The binder covered a largely helical surface on a YfjI family protein from Streptomyces, where nonpolar and aromatic side chains were bordered by charged ones. No binding was measured; all structures and outcomes here were computed.

Target sequence: MAGWADPALLQLTPEADAVLLAFQKVTESRLGPDGSYAPIVKWASKRDGAVARIAGLLHLATHPEDGWHKPIDAATMAAATTLSDYFTAHALDVFDTMSADPAHDAALTVLAQLVTGRLTQFTKRELFRMLRRADFPAIGDLDPALTLLEEHGWIRQQPPPPRTGRGGRPPSPRYETHPRIARGI

Starting binder: MDKEAKEQLSIVKDAIRKLYKNGLNEFAFELVEVVSPLMKEGMSEEEYEAMMSELKKLLEELKKEN

Predicted complex (target, then binder):
Amino acid sequence: MAGWADPALLQLTPEADAVLLAFQKVTESRLGPDGSYAPIVKWASKRDGAVARIAGLLHLATHPEDGWHKPIDAATMAAATTLSDYFTAHALDVFDTMSADPAHDAALTVLAQLVTGRLTQFTKRELFRMLRRADFPAIGDLDPALTLLEEHGWIRQQPPPPRTGRGGRPPSPRYETHPRIARGI
Amino acid sequence: MDKEAKEQLSIVKDAIRKLYKNGLNEFAFELVEVVSPLMKEGMSEEEYEAMMSELKKLLEELKKEN
Repeated sequence: MAGWADPALLQLTPEADAVLLAFQKVTESRLGPDGSYAPIVKWASKRDGAVARIAGLLHLATHPEDGWHKPIDAATMAAATTLSDYFTAHALDVFDTMSADPAHDAALTVLAQLVTGRLTQFTKRELFRMLRRADFPAIGDLDPALTLLEEHGWIRQQPPPPRTGRGGRPPSPRYETHPRIARGI
Repeated sequence: MDKEAKEQLSIVKDAIRKLYKNGLNEFAFELVEVVSPLMKEGMSEEEYEAMMSELKKLLEELKKEN
């Protein structure tokens, strides 16, 4: 079978291109200048590619007989960006909330570490050992970040294991990570 | 499901119907494939499942008509 025609390869009017560019700039403004949020950058790039494909598919739905010969207009691109914003609203709220507060900066630092390591689970103590003391001088300094990440669905604390002996301090809390973290993206 | 969710779902459903009725069935399926990962990663699990159930139901109905 010959390859599929890709709706994302359709031409855009200059007005539709401007709508797409504005959408991309809003997404990029959430990412910060140092690239410390690589998973967010990769997610944003996939979202931008998906928007172009959605716009192409909406365009063909509207122009089923001759859409391959017409450029995508601004109204169709705007509809695609509105759908994308709605479908990703939860993730966008998480990113916007995380950008405004020093505790949120700590959460983003932890998130970046989890993604870089592709961790499916971790203990608080294991995570502490992976992080710089300049960023987290004591293990308790992780607590605000872990609370935020759990509130936003990136991690979930596992039930404590059954105790078979009482030789000392309780085991460090253990967390599982969202599947996107293990994928590294 | 709130009013905005119903509006956005309706837009996707209408596009799927138009693609299917005009012989562009493969692009109707592609639209679902494109929006699914956005919804899975960007919505609550409850809302994702509700929206995907609606889209899958529509695709099954359209397949039976053809």

The binder's first helix ran past target Tyr86, Leu83 and Ala61. Its second crossed target Leu57, Ile54 and Phe87, and its third reached Tyr86. Below, mutations always refer to the binder, and each candidate was made from the running best, initially this design.

Our calculations indicated that A5S with F27T strongly disfavored complex formation. Binder Ala5 had touched target Tyr86, while Phe27 in the second helix had packed against target Trp4, Pro7, Leu57 and Trp68. No reliable pose emerged, perhaps because threonine could not fill the ring's space.

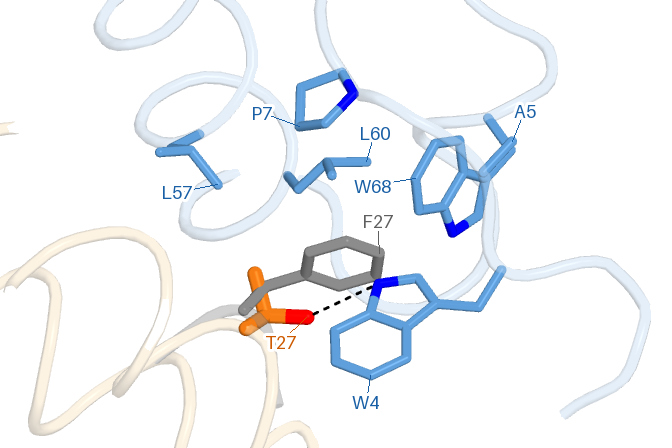
F27T is shown near target Trp4, Leu57 and Trp68, with the old side chain gray, the new one orange and target residues blue. Only one of the repeated predictions is pictured each time, with dashes for its possible hydrogen bonds; some don't hold up in repeat predictions, and the text doesn't count them.

Carrying E4K, L19M and E30N, the binder was predicted to be much weaker, and its placement became uncertain. Binder Glu4 had met target Tyr86, Leu19 had contacted target Leu60 and Ala61, and Glu30 had formed a salt bridge with target Arg53. Neutral asparagine could not preserve that pairing, one possible cost.

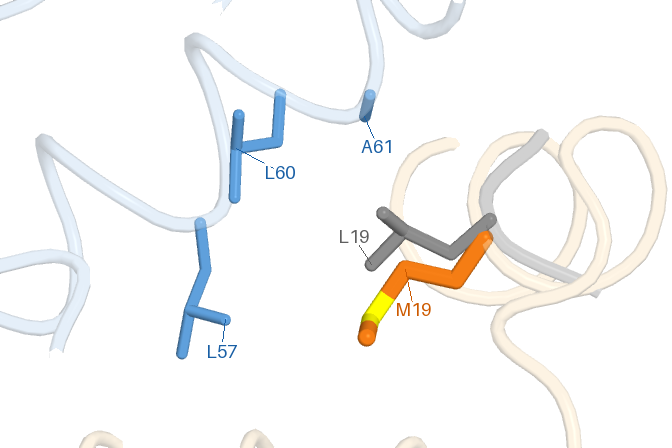
L19M is overlaid on the earlier pose beside target Leu57, Leu60 and Ala61.

Per the run, K18I with V34M appeared to compromise predicted binding severely. Binder Lys18 had rested on target Ala61, and Val34 had sat among target Ala50, Arg53 and Ile54. Methionine may have been too long for this spot, though no dependable complex was available to check.

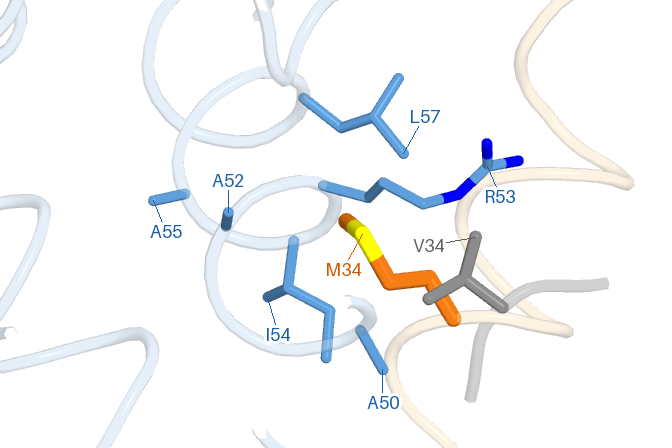
V34M is overlaid on the earlier pose near target Ala50, Arg53 and Ile54.

The next candidate combined L31G, V35M and E47W, and was modelled to bind far more weakly, without a convincing pose. Glycine removed the side chain that had touched target Leu57 and may have loosened the second helix. Larger residues also replaced binder Val35, against target Ile54 and Phe87, and Glu47, which had hydrogen-bonded to target Tyr86.

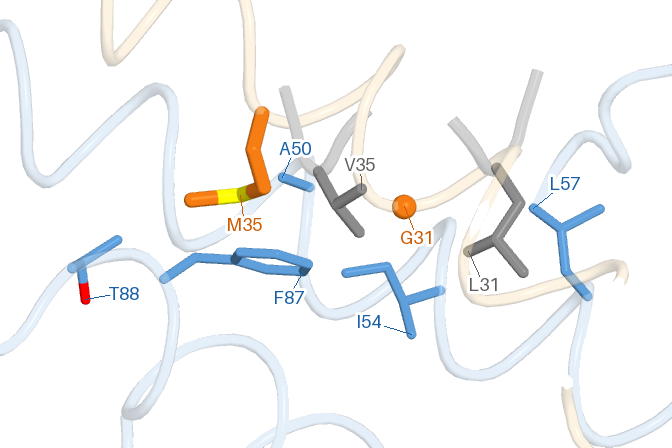
V35M and L31G are shown with target Ile54, Leu57 and Phe87.

Predicted affinity for the L24V, V35A and E47Q variant fell sharply. Binder Leu24, in a loop, had contacted target Pro64, and both it and Val35 were shortened, while Glu47 lost its charge. The model could not place the binder confidently, and the old contacts singled out no cause.

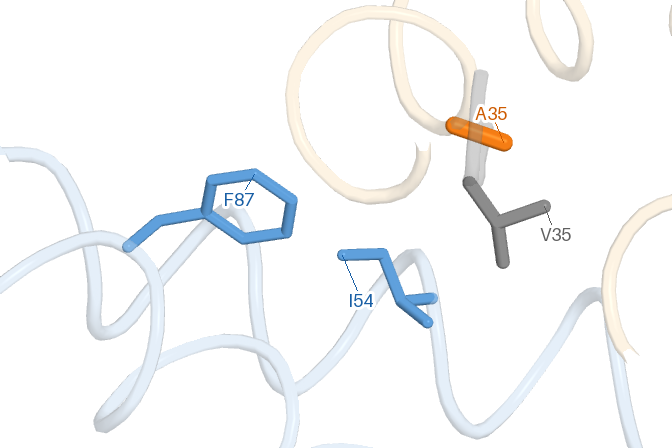
V35A is shown beside target Ile54 and Phe87.

Our calculations indicated that K18L, L31E and L38E heavily disfavored the complex, leaving its geometry unresolved. Binder Leu31 had lain against target Leu57, and Leu38 against target Arg47, Ala50 and Thr88. Burying carboxylates in place of these leucines would probably be costly, even with an arginine nearby.

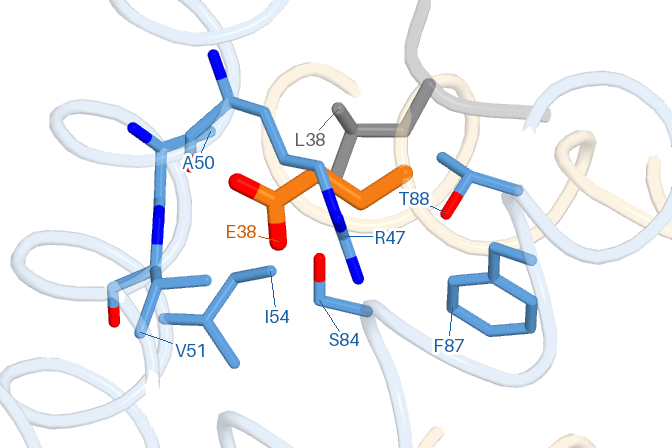
L38E is overlaid on the earlier pose near target Arg47, Ala50 and Thr88.

Carrying A15V, E26R and L31I, the binder was expected to be far weaker and had no trustworthy pose. Binder Ala15 had only grazed target Leu58 and Ala61, and Glu26 had lacked a consistent partner. Isoleucine kept position 31 nonpolar, but its branching near the backbone may have fitted poorly against target Leu57.

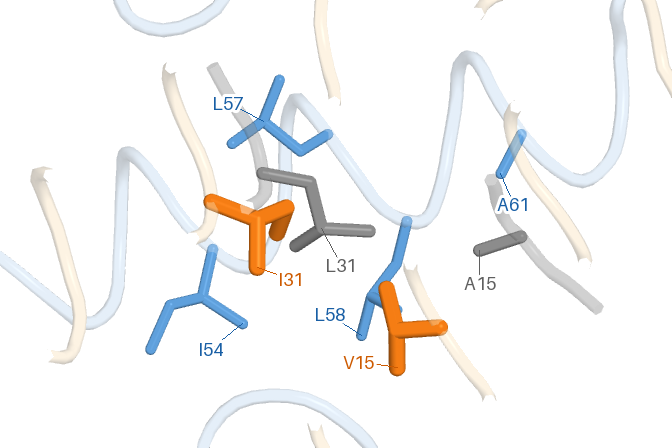
L31I and A15V are shown with target Ile54, Leu57, Leu58 and Ala61.

Per the run, I11L with L31F appeared to reduce predicted binding. Binder Ile11, in the first helix, had packed against target Leu83. Both replacements were hydrophobic, yet the pose became unreliable, suggesting that shape mattered at one or both sites.

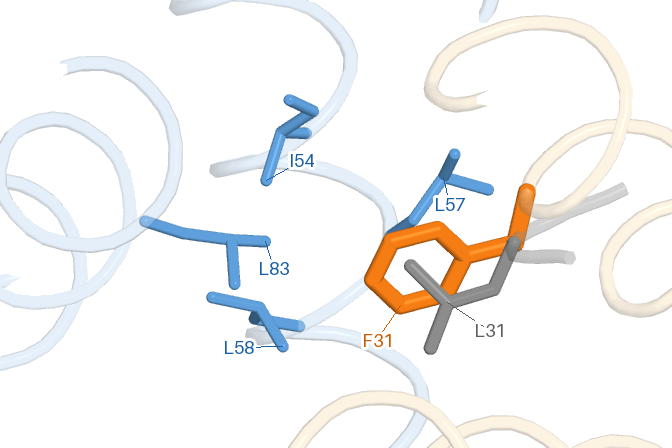
L31F is shown among target Ile54, Leu57, Leu58 and Leu83.

The next candidate combined K18R and V35S, and was modelled to bind more strongly, becoming the running best. Binder Arg18 kept the contact with target Ala61, while Ser35 retained target Phe87 but released Ile54. Binder Leu31 now reached Ile54, Leu38 reached Phe87, and Gly42 gained a backbone hydrogen bond to target Ala91, although binder Ile11, Val12 and Met51 lost some packing. The second helix may have settled more favorably, but neither mutation was tested alone.

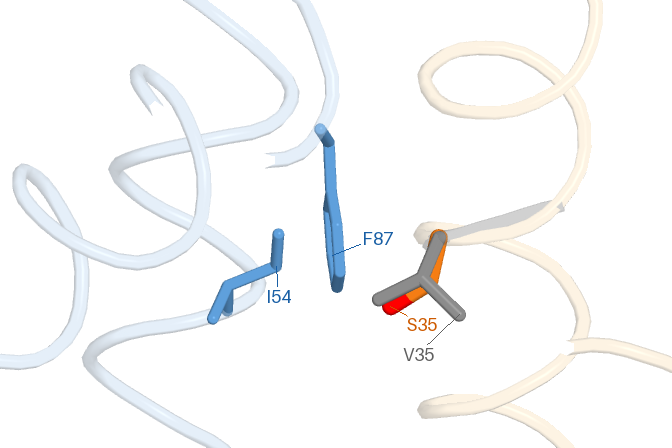
V35S is shown beside target Ile54 and Phe87.

Predicted affinity for the L19M, F27V and M39I variant dropped steeply, and no clear pose remained. Binder Leu19 had touched target Leu60 and Ala61, Phe27 target Trp4 and Leu57, and Met39 target Phe87. Like threonine earlier, valine probably lacked the reach of a ring at position 27.

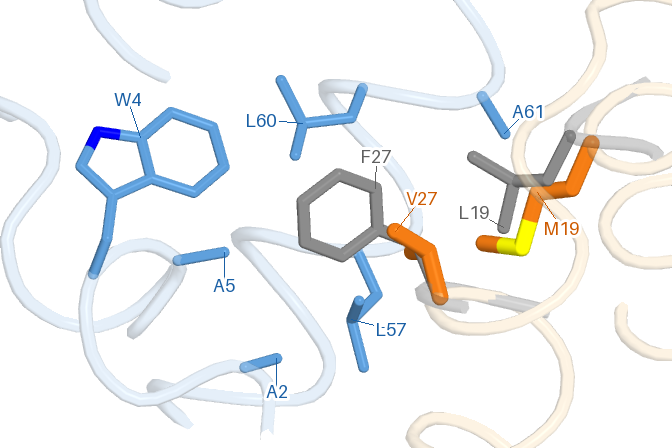
F27V and L19M are overlaid on the earlier pose near target Trp4, Leu57, Leu60 and Ala61.

Our calculations indicated that L31N with V34T greatly disfavored complex formation. Binder Leu31 and Val34 had shared target Ile54, in the nonpolar strip between Ala50 and Leu57. The complex could not be modelled reliably, plausibly because the new polar groups would shed water there without finding partners.

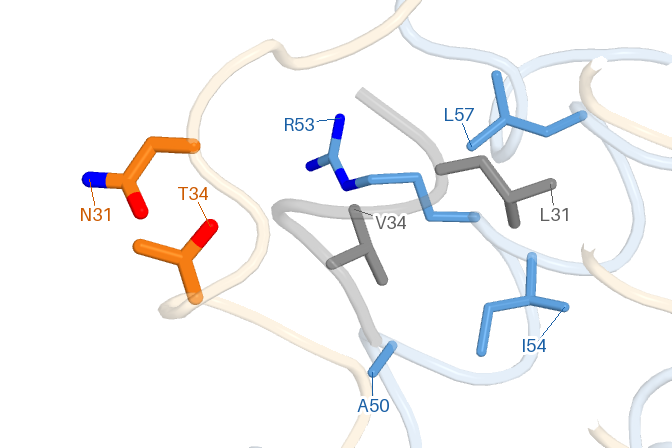
V34T and L31N are overlaid on the earlier pose with target Ala50, Arg53, Ile54 and Leu57.

Carrying Q8A, F27Y and E41M, the binder was predicted to be stronger and became the running best. Binder Tyr27 hydrogen-bonded to the backbone of target Trp4 and packed against Pro7, Leu57, Leu60 and Trp68. Where binder Glu41 had made only glancing contacts, Met41 lay along target Trp43, Lys46 and Arg47, with a backbone hydrogen bond to Trp43. Binder Ala8 kept target Tyr86 but lost Leu83, which binder Ile11 regained. The added hydroxyl and the longer nonpolar surface may both have helped.

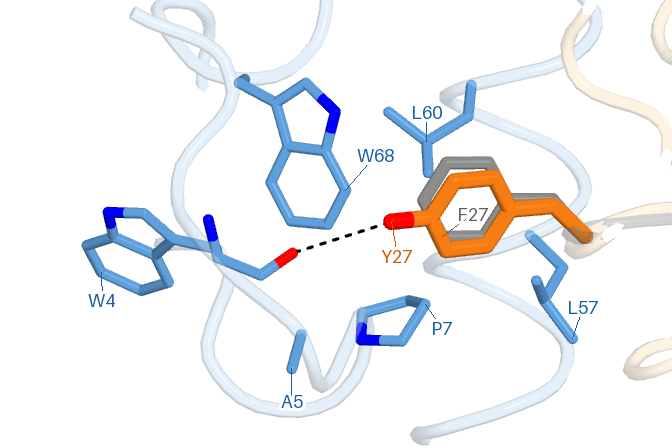
F27Y is shown near target Trp4, Pro7, Leu57 and Trp68, with the old binder overlaid on the new pose.

Per the run, A8Q with S44P appeared to boost predicted binding, and both were carried forward. Binder Gln8 recovered target Leu83, and Glu47 hydrogen-bonded to target Tyr86 again. In the loop after the second helix, Pro44 kept target His90 but gave up serine's contacts with target Arg183 and Gly184. Proline may have stiffened the loop; the mixed contact changes did not settle the cause.

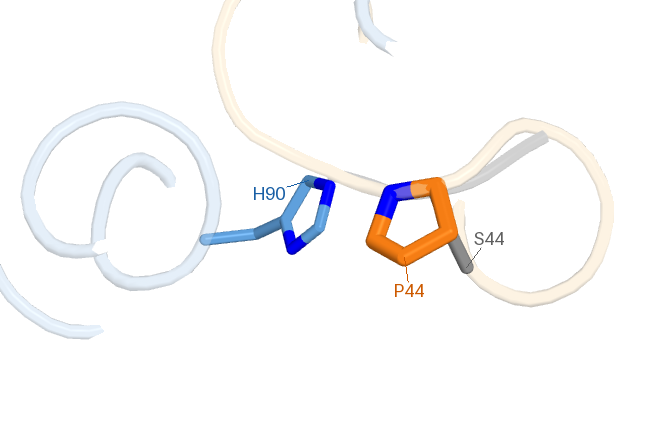
S44P is shown beside target His90, with the old binder overlaid on the new pose.

The next candidate combined Q8A, M39A and M43L, and was modelled to bind more weakly. Binder Ala39 still touched target Phe87, and Leu43 kept Tyr86 and Phe87 while adding a backbone hydrogen bond. However, Ala8 lost target Leu83, Glu4 left Tyr86, and Met41 slipped off target Lys46 and Arg47. Shortening the methionines may have shifted this end of the binder.

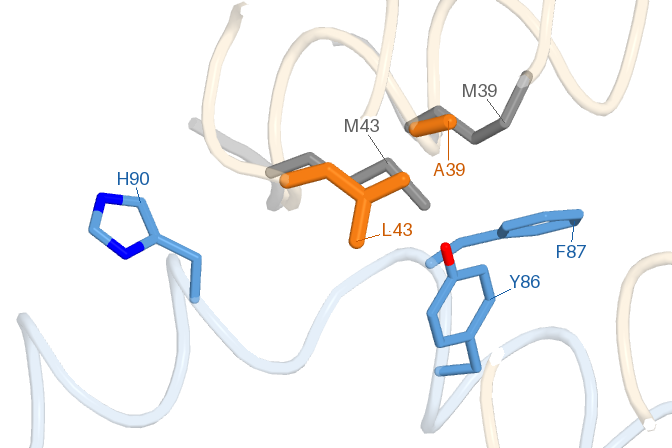
M43L and M39A are shown with target Tyr86, Phe87 and His90.

Predicted affinity for the E4S and L31Q variant went down greatly, with no credible pose. Binder Glu4 had touched target Tyr86, and Leu31 target Ile54 and Leu57. Glutamine's amide probably matched that nonpolar surface poorly, adding to the signs that it suited leucine in particular.

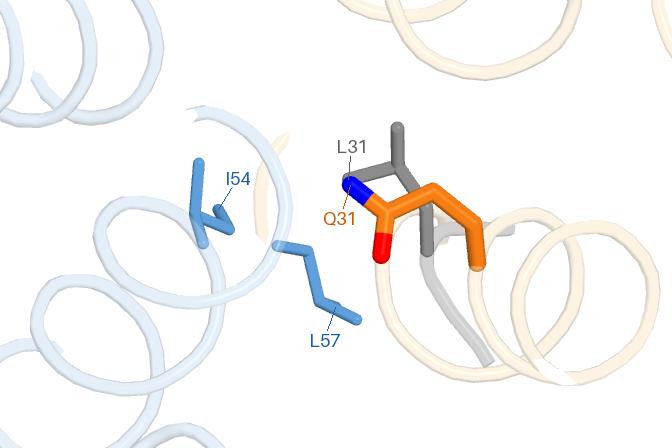
L31Q is overlaid on the earlier pose beside target Ile54 and Leu57.

Our calculations indicated that E30D, S35N and P44M disfavored complex formation. Binder Asp30 formed a salt bridge with target Arg53, Asn35 reached target Ile54 as well as Phe87, and Met44 stayed on target His90. Meanwhile, binder Leu38 lost Phe87 and Met41 lost target Lys46 and Arg47, which may have outweighed the local gains.

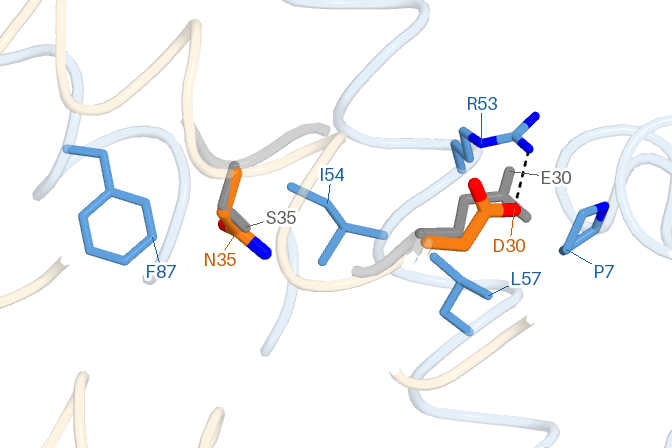
E30D and S35N are shown with target Arg53, Ile54, Leu57 and Phe87.

Carrying Q8A, P37G and K40E, the binder was predicted to be stronger and became the running best. Binder Ala8 again kept target Tyr86 without Leu83, and positions 37 and 40 made no lasting target contact before or after. The contacts did not explain the gain, though removing a proline from the second helix or changing surface charge may have contributed.

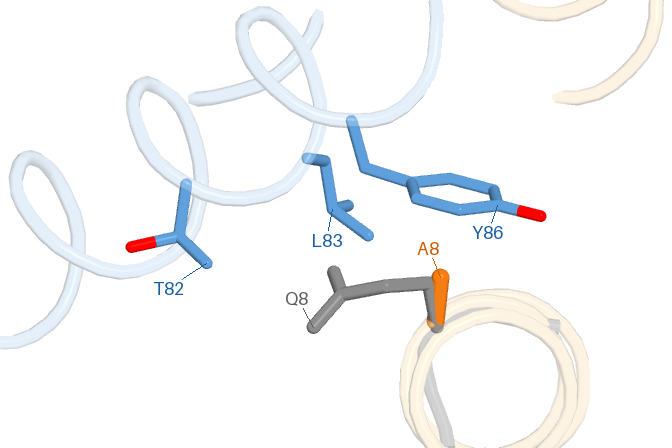
Q8A is shown near target Thr82, Leu83 and Tyr86.

That candidate was the best overall, with a confidently modelled interface and far better predicted binding than the start. It carried Q8A, K18R, F27Y, V35S, P37G, K40E, E41M and S44P.

Final binder: MDKEAKEALSIVKDAIRRLYKNGLNEYAFELVEVSSGLMEMGMPEEEYEAMMSELKKLLEELKKEN

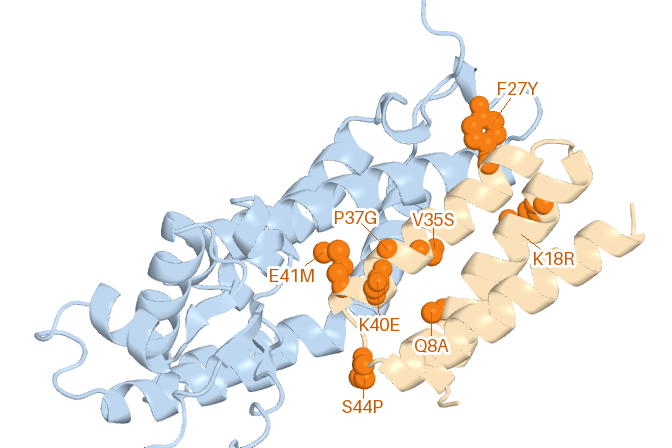
The final complex is shown with the target pale blue, the binder pale orange and side chains that differ from the start as orange spheres.

The predictions favored an interface carried by the binder's second helix, though mutations always came in groups, so individual preferences remained inferences. Position 27 suited an aromatic ring among target Pro7, Leu57, Leu60 and Trp68, with tyrosine also able to hydrogen-bond to the backbone, at target Ala5 in the final model. Binder Leu31, Val34 and Leu38 supplied aliphatic packing across target Ala50, Ile54, Leu57 and Phe87, with Glu30 opposite target Arg53 and a small serine at 35.

Around that core, the favored designs kept binder Arg18 and Leu19 by target Ala61, and methionines at 39 and 43 against target Phe87. Binder Met41 lay along target Trp43, Lys46 and Arg47, while Gly42 and Pro44 met target His90. Position 8 accommodated alanine or glutamine. The predictions argued against small side chains at 27, polar ones at 31, 34 or 38, and extra bulk at 34 or 35. Above all they favored keeping Leu31, since every candidate that replaced it fared worse, even with another hydrophobic residue.